Substitutions in a minibinder against a Micromonospora DUF6036 protein

The target was a DUF6036 domain-containing protein from Micromonospora.

Target sequence: MLPDGWRDRLVLVESDNTQPGRGYALDPHDCVVSKLVAGREKDTKFADALLRAGLVKPGVVAERIELLVDLHPLVMKRLRDWIAAYQPGPDVS

Starting binder: NELADNINVAIVSAQEIIDDIEKNGHGMSKLTREALILFLKYIIFKLAETAERVGIPLSQDAKDAVTAAANN

Every structure and outcome here was computed, and none was measured.

1. The first design carried K46T in binder helix 2, where the lysine had rested against target L55. With this substitution introduced, the predicted verdict was impaired binding. No reliable pose emerged, but threonine may have been too short to replace the lysine's aliphatic stem.

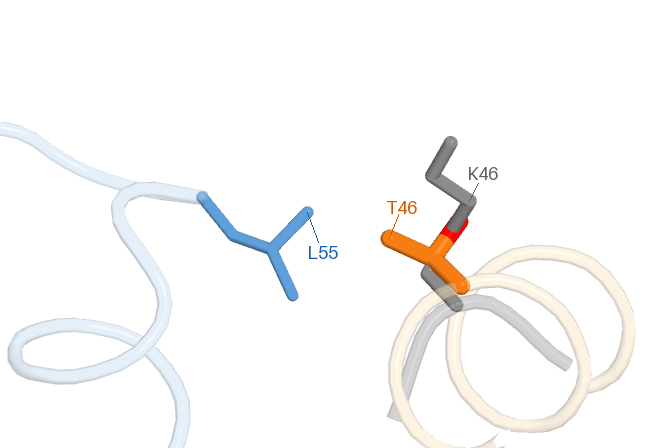
K46T near target L55, with the old side chain in gray, the new one in orange and target residues in blue. Each close-up shows one of several predicted models, with close polar atoms joined by dashes; some don't hold up in repeat predictions, and the text doesn't count them.

2. A70L enlarged a helix 3 alanine that only grazed target N17. Predicted binding came out level with the parent sequence, which was retained. The leucine could not be placed with confidence, so contacts offered no explanation.

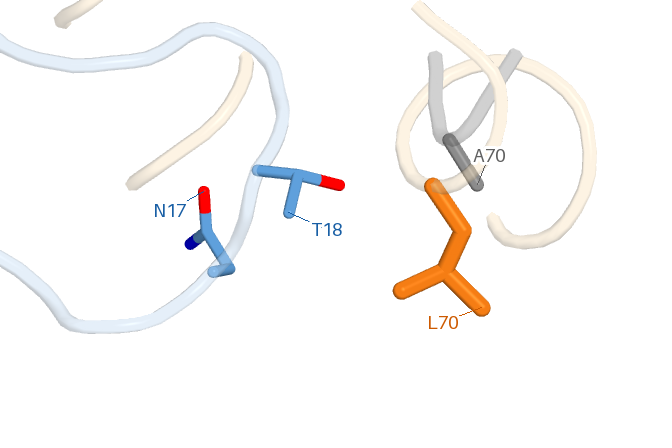
A70L beside target N17 and T18.

3. V9Y, A35E and L36F came together. V9 in helix 1 had leaned on target K42 and K45. In helix 2, A35 had touched target A25 and shared a backbone hydrogen bond with target L26, while L36 brushed target L26 and C31. With these substitutions, the binder was predicted to hold less firmly. The pose was uncertain, though glutamate may have fitted poorly where the backbones met.

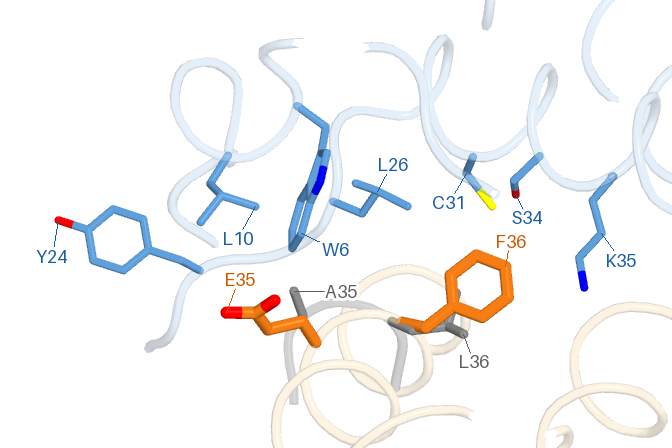
A35E and L36F among target residues including Y24, L26 and C31.

4. T32N changed a helix 2 threonine at the fringe of target L2 and W6. Carrying it, the binder was expected to attach with about equal firmness, and it was not kept. Asparagine only skimmed W6, and binder T50 lost target V92. Another polar side chain probably offered these hydrophobic neighbors nothing new.

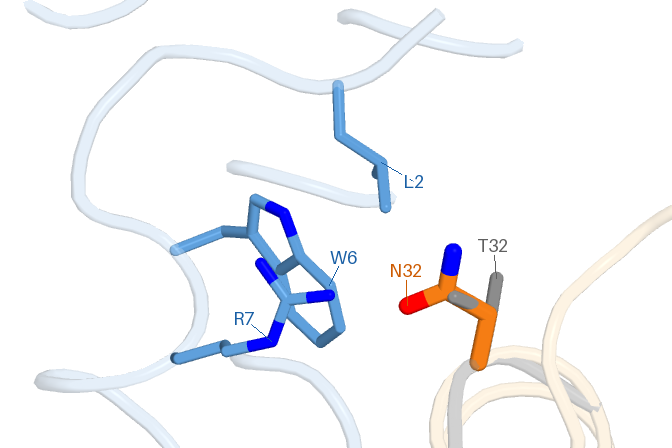
T32N with target L2, W6 and R7.

5. T32L replaced the same threonine, again close to target L2 and W6. The binder bearing it was predicted to stick far better, and it became the parent sequence. Leucine settled against both residues, while binder L31, L38 and F45 gained target L10, P20 and Q19, respectively. Since similarly sized asparagine had not helped, covering this patch with a nonpolar side chain was the likely benefit.

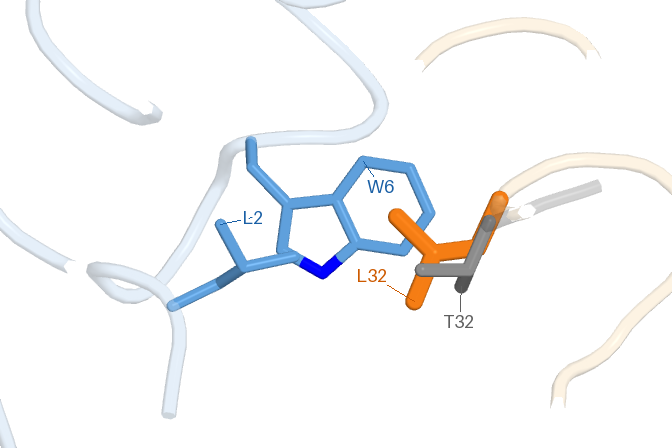
T32L with target L2 and W6.

6. N6D, F39S and T50Y were combined. N6 in helix 1 had touched target K45 and hydrogen-bonded to D48. In helix 2, F39 had nestled among target L26, P28, C31 and F46, and T50 had met target V92. The computed verdict was a probable impairment. Aspartate contacted target R52 instead, serine met target A25 and hydrogen-bonded to the L26 backbone, and tyrosine found no lasting partner. Losing the D48 bond or hydrophobic contact could have hurt, but the effects were inseparable.

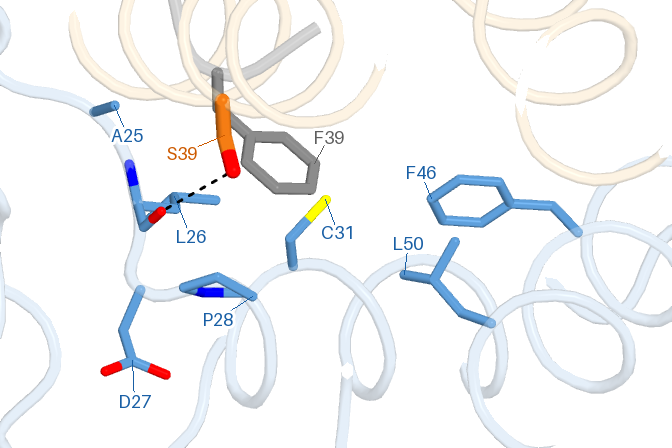
F39S among target residues including A25, L26, P28, C31 and F46.

7. S13E and A14W in helix 1 accompanied L40W in helix 2. S13 had grazed target K42, and A14 had grazed target F46, against which binder L40 sat. When all three were introduced, the prediction was severe impairment. Glutamate paired with target K35 but lay near the like-charged D43. Binder W14 reached target C31 and F46, while binder W40 had no stable contact. Repulsion and crowding were both plausible causes.

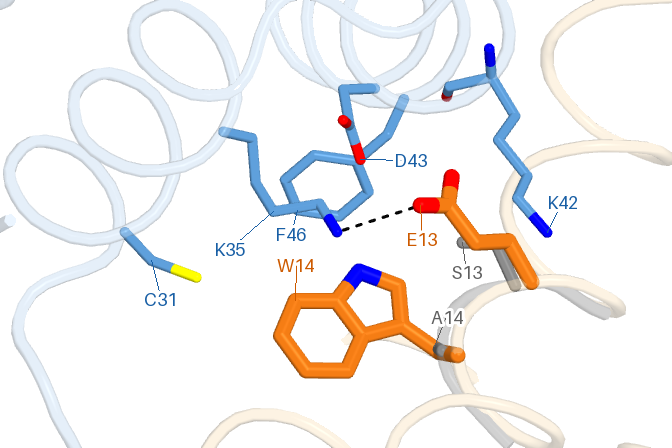
S13E and A14W with target C31, K35, K42, D43 and F46.

8. I17D replaced a helix 1 isoleucine that scarcely reached target K35. Modelled binding showed a gain over the parent sequence, and the substitution was carried forward. Aspartate formed a salt bridge with K35, and binder L47 picked up target L50. A complementary charge probably suited the lysine better than a loosely placed hydrocarbon.

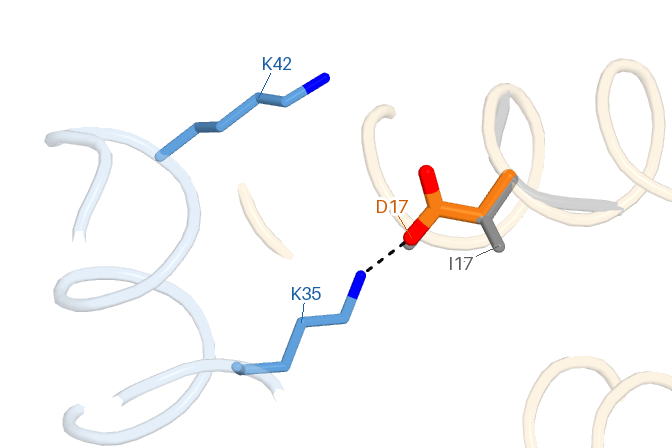
I17D near target K35 and K42.

9. F45W enlarged a helix 2 ring lying on the target's loop residues Q19 and P20. With it, the binder was predicted to hold about as firmly, so phenylalanine stayed. Tryptophan retained only Q19, suggesting that the larger ring found no useful extra surface.

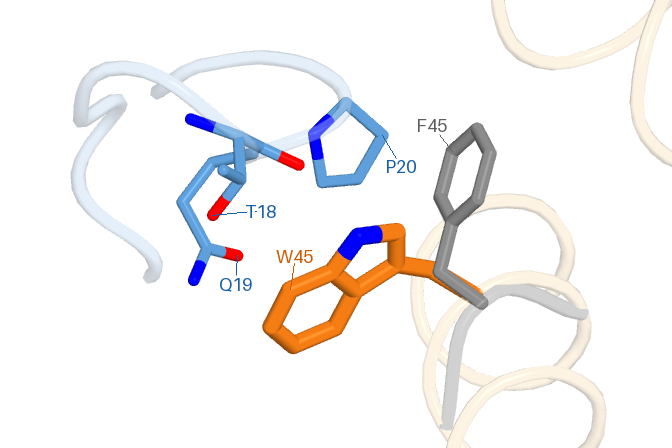
F45W beside target T18, Q19 and P20.

10. N6Y and A10V in helix 1 were joined by F39L. N6 had engaged target K45 and D48, while A10 and F39 both touched target F46. Carrying these substitutions, the binder was expected to attach far less firmly. Tyrosine lay against target K45, D48 and R52 without the hydrogen bond, valine added target A49, and leucine lost F46. Binder V9 and E16 also lost their contacts with target lysines, so added bulk may have displaced helix 1.

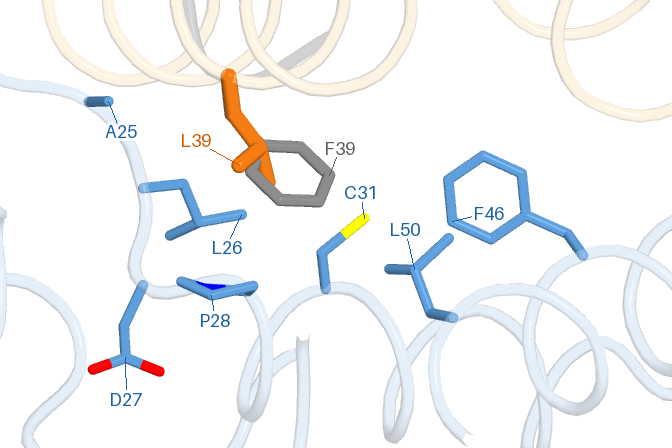
F39L among target residues including L26, P28, C31 and F46.

11. V9D put an acid where valine had rested on target K42 and K45. The binder bearing it was predicted to stick worse than the parent sequence. Aspartate formed a salt bridge with K45, but binder E16 lost its bridge to K42, and binder L3 left target V92. The new ion pair apparently did not repay those losses.

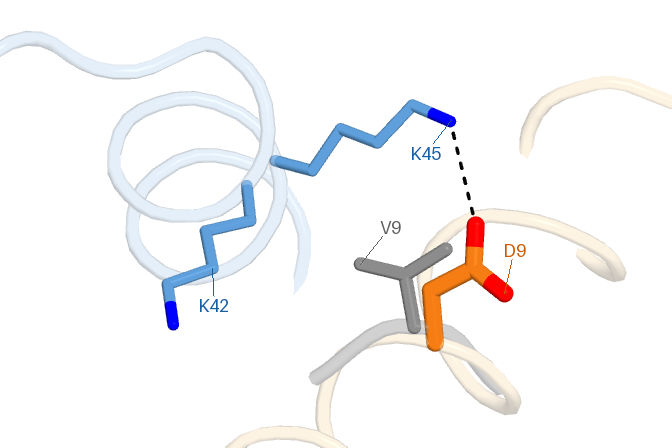
V9D with target K42 and K45.

12. L36F was tried alone, at the leucine that lightly touched target L26 and C31. The computed verdict was a probable wash, and leucine stayed. Phenylalanine engaged both more fully and binder L32 gained L26, but binder L47 lost target L55, perhaps cancelling the benefit.

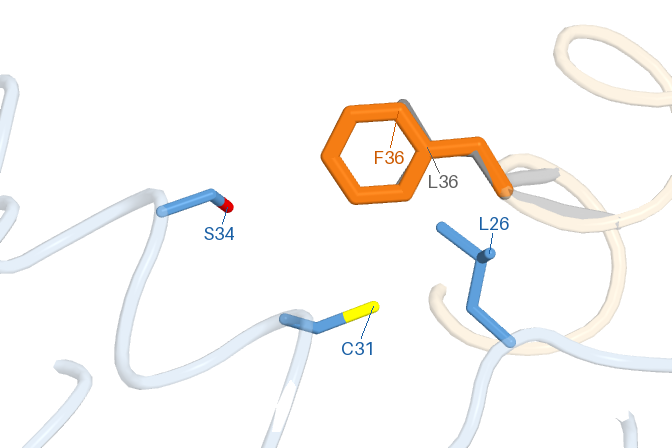
L36F near target L26, C31 and S34.

13. L38M, F39A and L40F changed consecutive helix 2 residues. L38 had covered target V13, P20, G21 and the G23 to A25 strand. F39 had contacted target L26, P28, C31 and F46, and L40 had met F46. With these introduced, the predicted verdict was improvement, giving a new parent sequence. Methionine kept most of leucine's contacts, alanine sat against target A25 and L26, and the new phenylalanine met target K35 and F46. Binder Y42 and I43 gained target V13 and C31, respectively, and binder S13 hydrogen-bonded to K35. Relocating the ring may have let the helix seat better, though no substitution was tested alone.

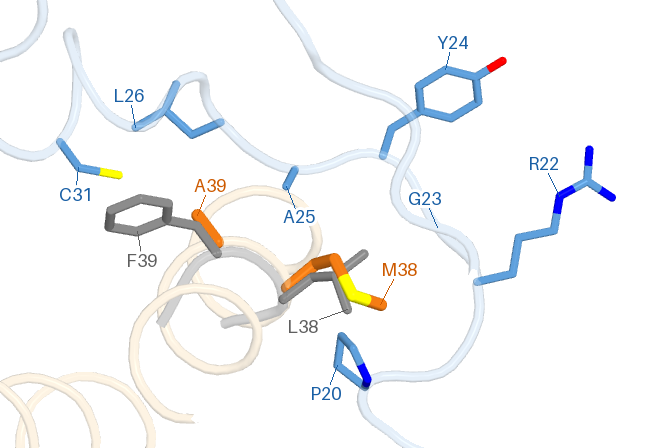
L38M and F39A with target residues including P20, G23, Y24, A25 and L26.

14. V9S shrank the valine lying against target K42 and K45. Predicted binding was on a par with the parent sequence, which stood. Serine only brushed the lysines, binder L31 gained target W6, and binder S13 lost its bond to target K35. Valine's packing therefore seemed dispensable here, hinting that aspartate's charge had been the problem in V9D.

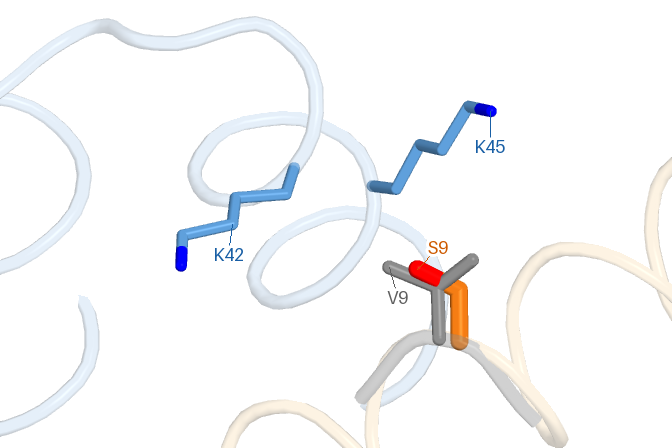
V9S with target K42 and K45.

15. R53F removed a helix 2 arginine that hydrogen-bonded to the backbone of target V92 and S93. With it, the modelled binder held about as firmly, and arginine was retained. Phenylalanine made no persistent contact, and binder S13 again lost its hydrogen bond. Bonds to the target's possibly mobile chain end may have been worth little.

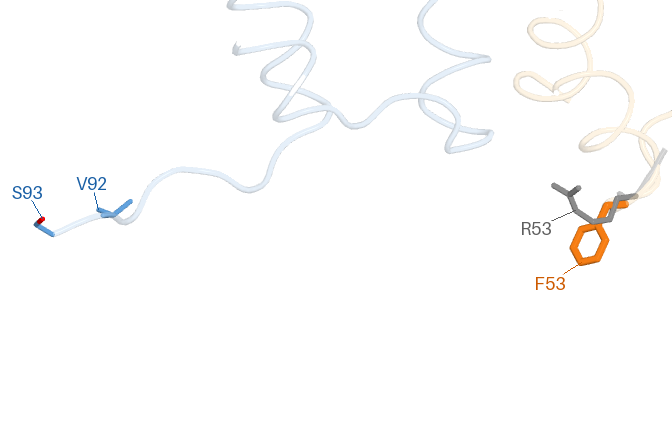
R53F near target V92 and S93.

16. F45M replaced the ring resting on target Q19 and P20. Carrying it, the binder was expected to attach with similar firmness, and the parent sequence stayed. Methionine had no consistent partner, which, together with F45W, suggested that this loop contact contributed little.

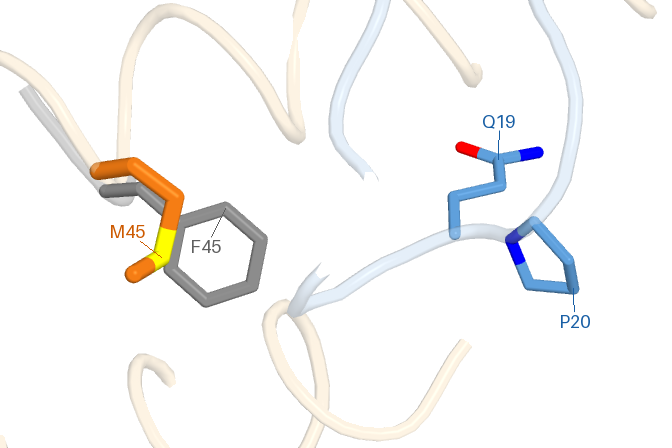
F45M beside target Q19 and P20.

17. A10I and E16W in helix 1 came with A70M in helix 3. A10 had touched target F46, E16 had formed a salt bridge with target K42, and A70 had met target Q19. The binder bearing them was predicted to stick far worse. Isoleucine contacted target K45, F46 and A49, but neither tryptophan nor methionine found a steady partner. Binder L3, N6 and V9 lost packing contacts, so crowding at position 10, the missing salt bridge or both may have loosened helix 1.

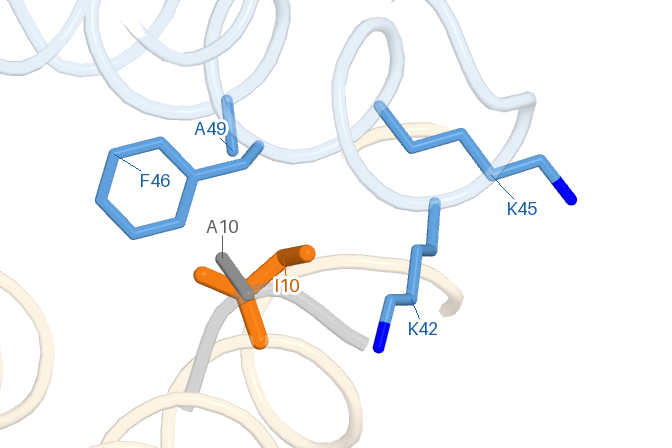
A10I with target K42, K45, F46 and A49.

The best overall was design 13, which carried I17D, T32L, L38M, F39A and L40F. Its interface was modelled with confidence, and its predicted binding was far better than that of the starting binder.

Final sequence: NELADNINVAIVSAQEDIDDIEKNGHGMSKLLREALIMAFKYIIFKLAETAERVGIPLSQDAKDAVTAAANN

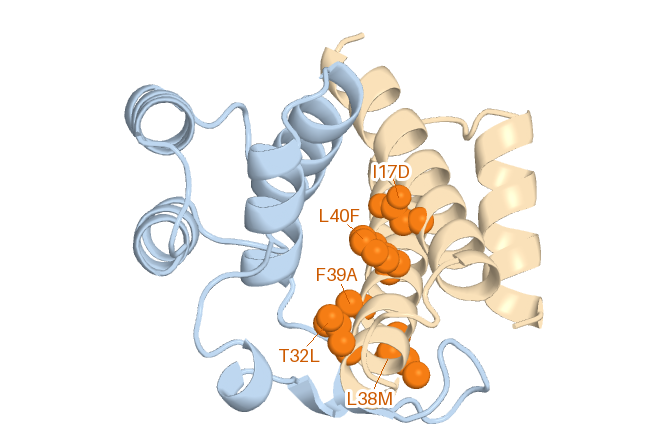
The final complex, with the target in pale blue, the binder in pale orange and side chains that differ from the start as orange spheres.

The predictions favored a largely hydrophobic face on binder helix 2. The clearest preference was for leucine at position 32, against target L2 and W6. Binder M38, A39 and F40 were favored as a set, covering the target's strand around A25 and its helical F46. Alongside them, binder A35 kept its backbone bond to target L26, and binder I43 and L47 covered target L50. Position 46 favored lysine over threonine beside target L55.

On helix 1, the predictions favored aspartate at position 17, facing target K35. The best design also retained N6 against target D48, a small A10 against target F46, and E16 against target K42. They disfavored aspartate at position 9 and combinations that added bulk along this helix, although no single bulky residue could be blamed. The lone substitutions tried at binder positions 36, 45, 53 and 70 made little predicted difference.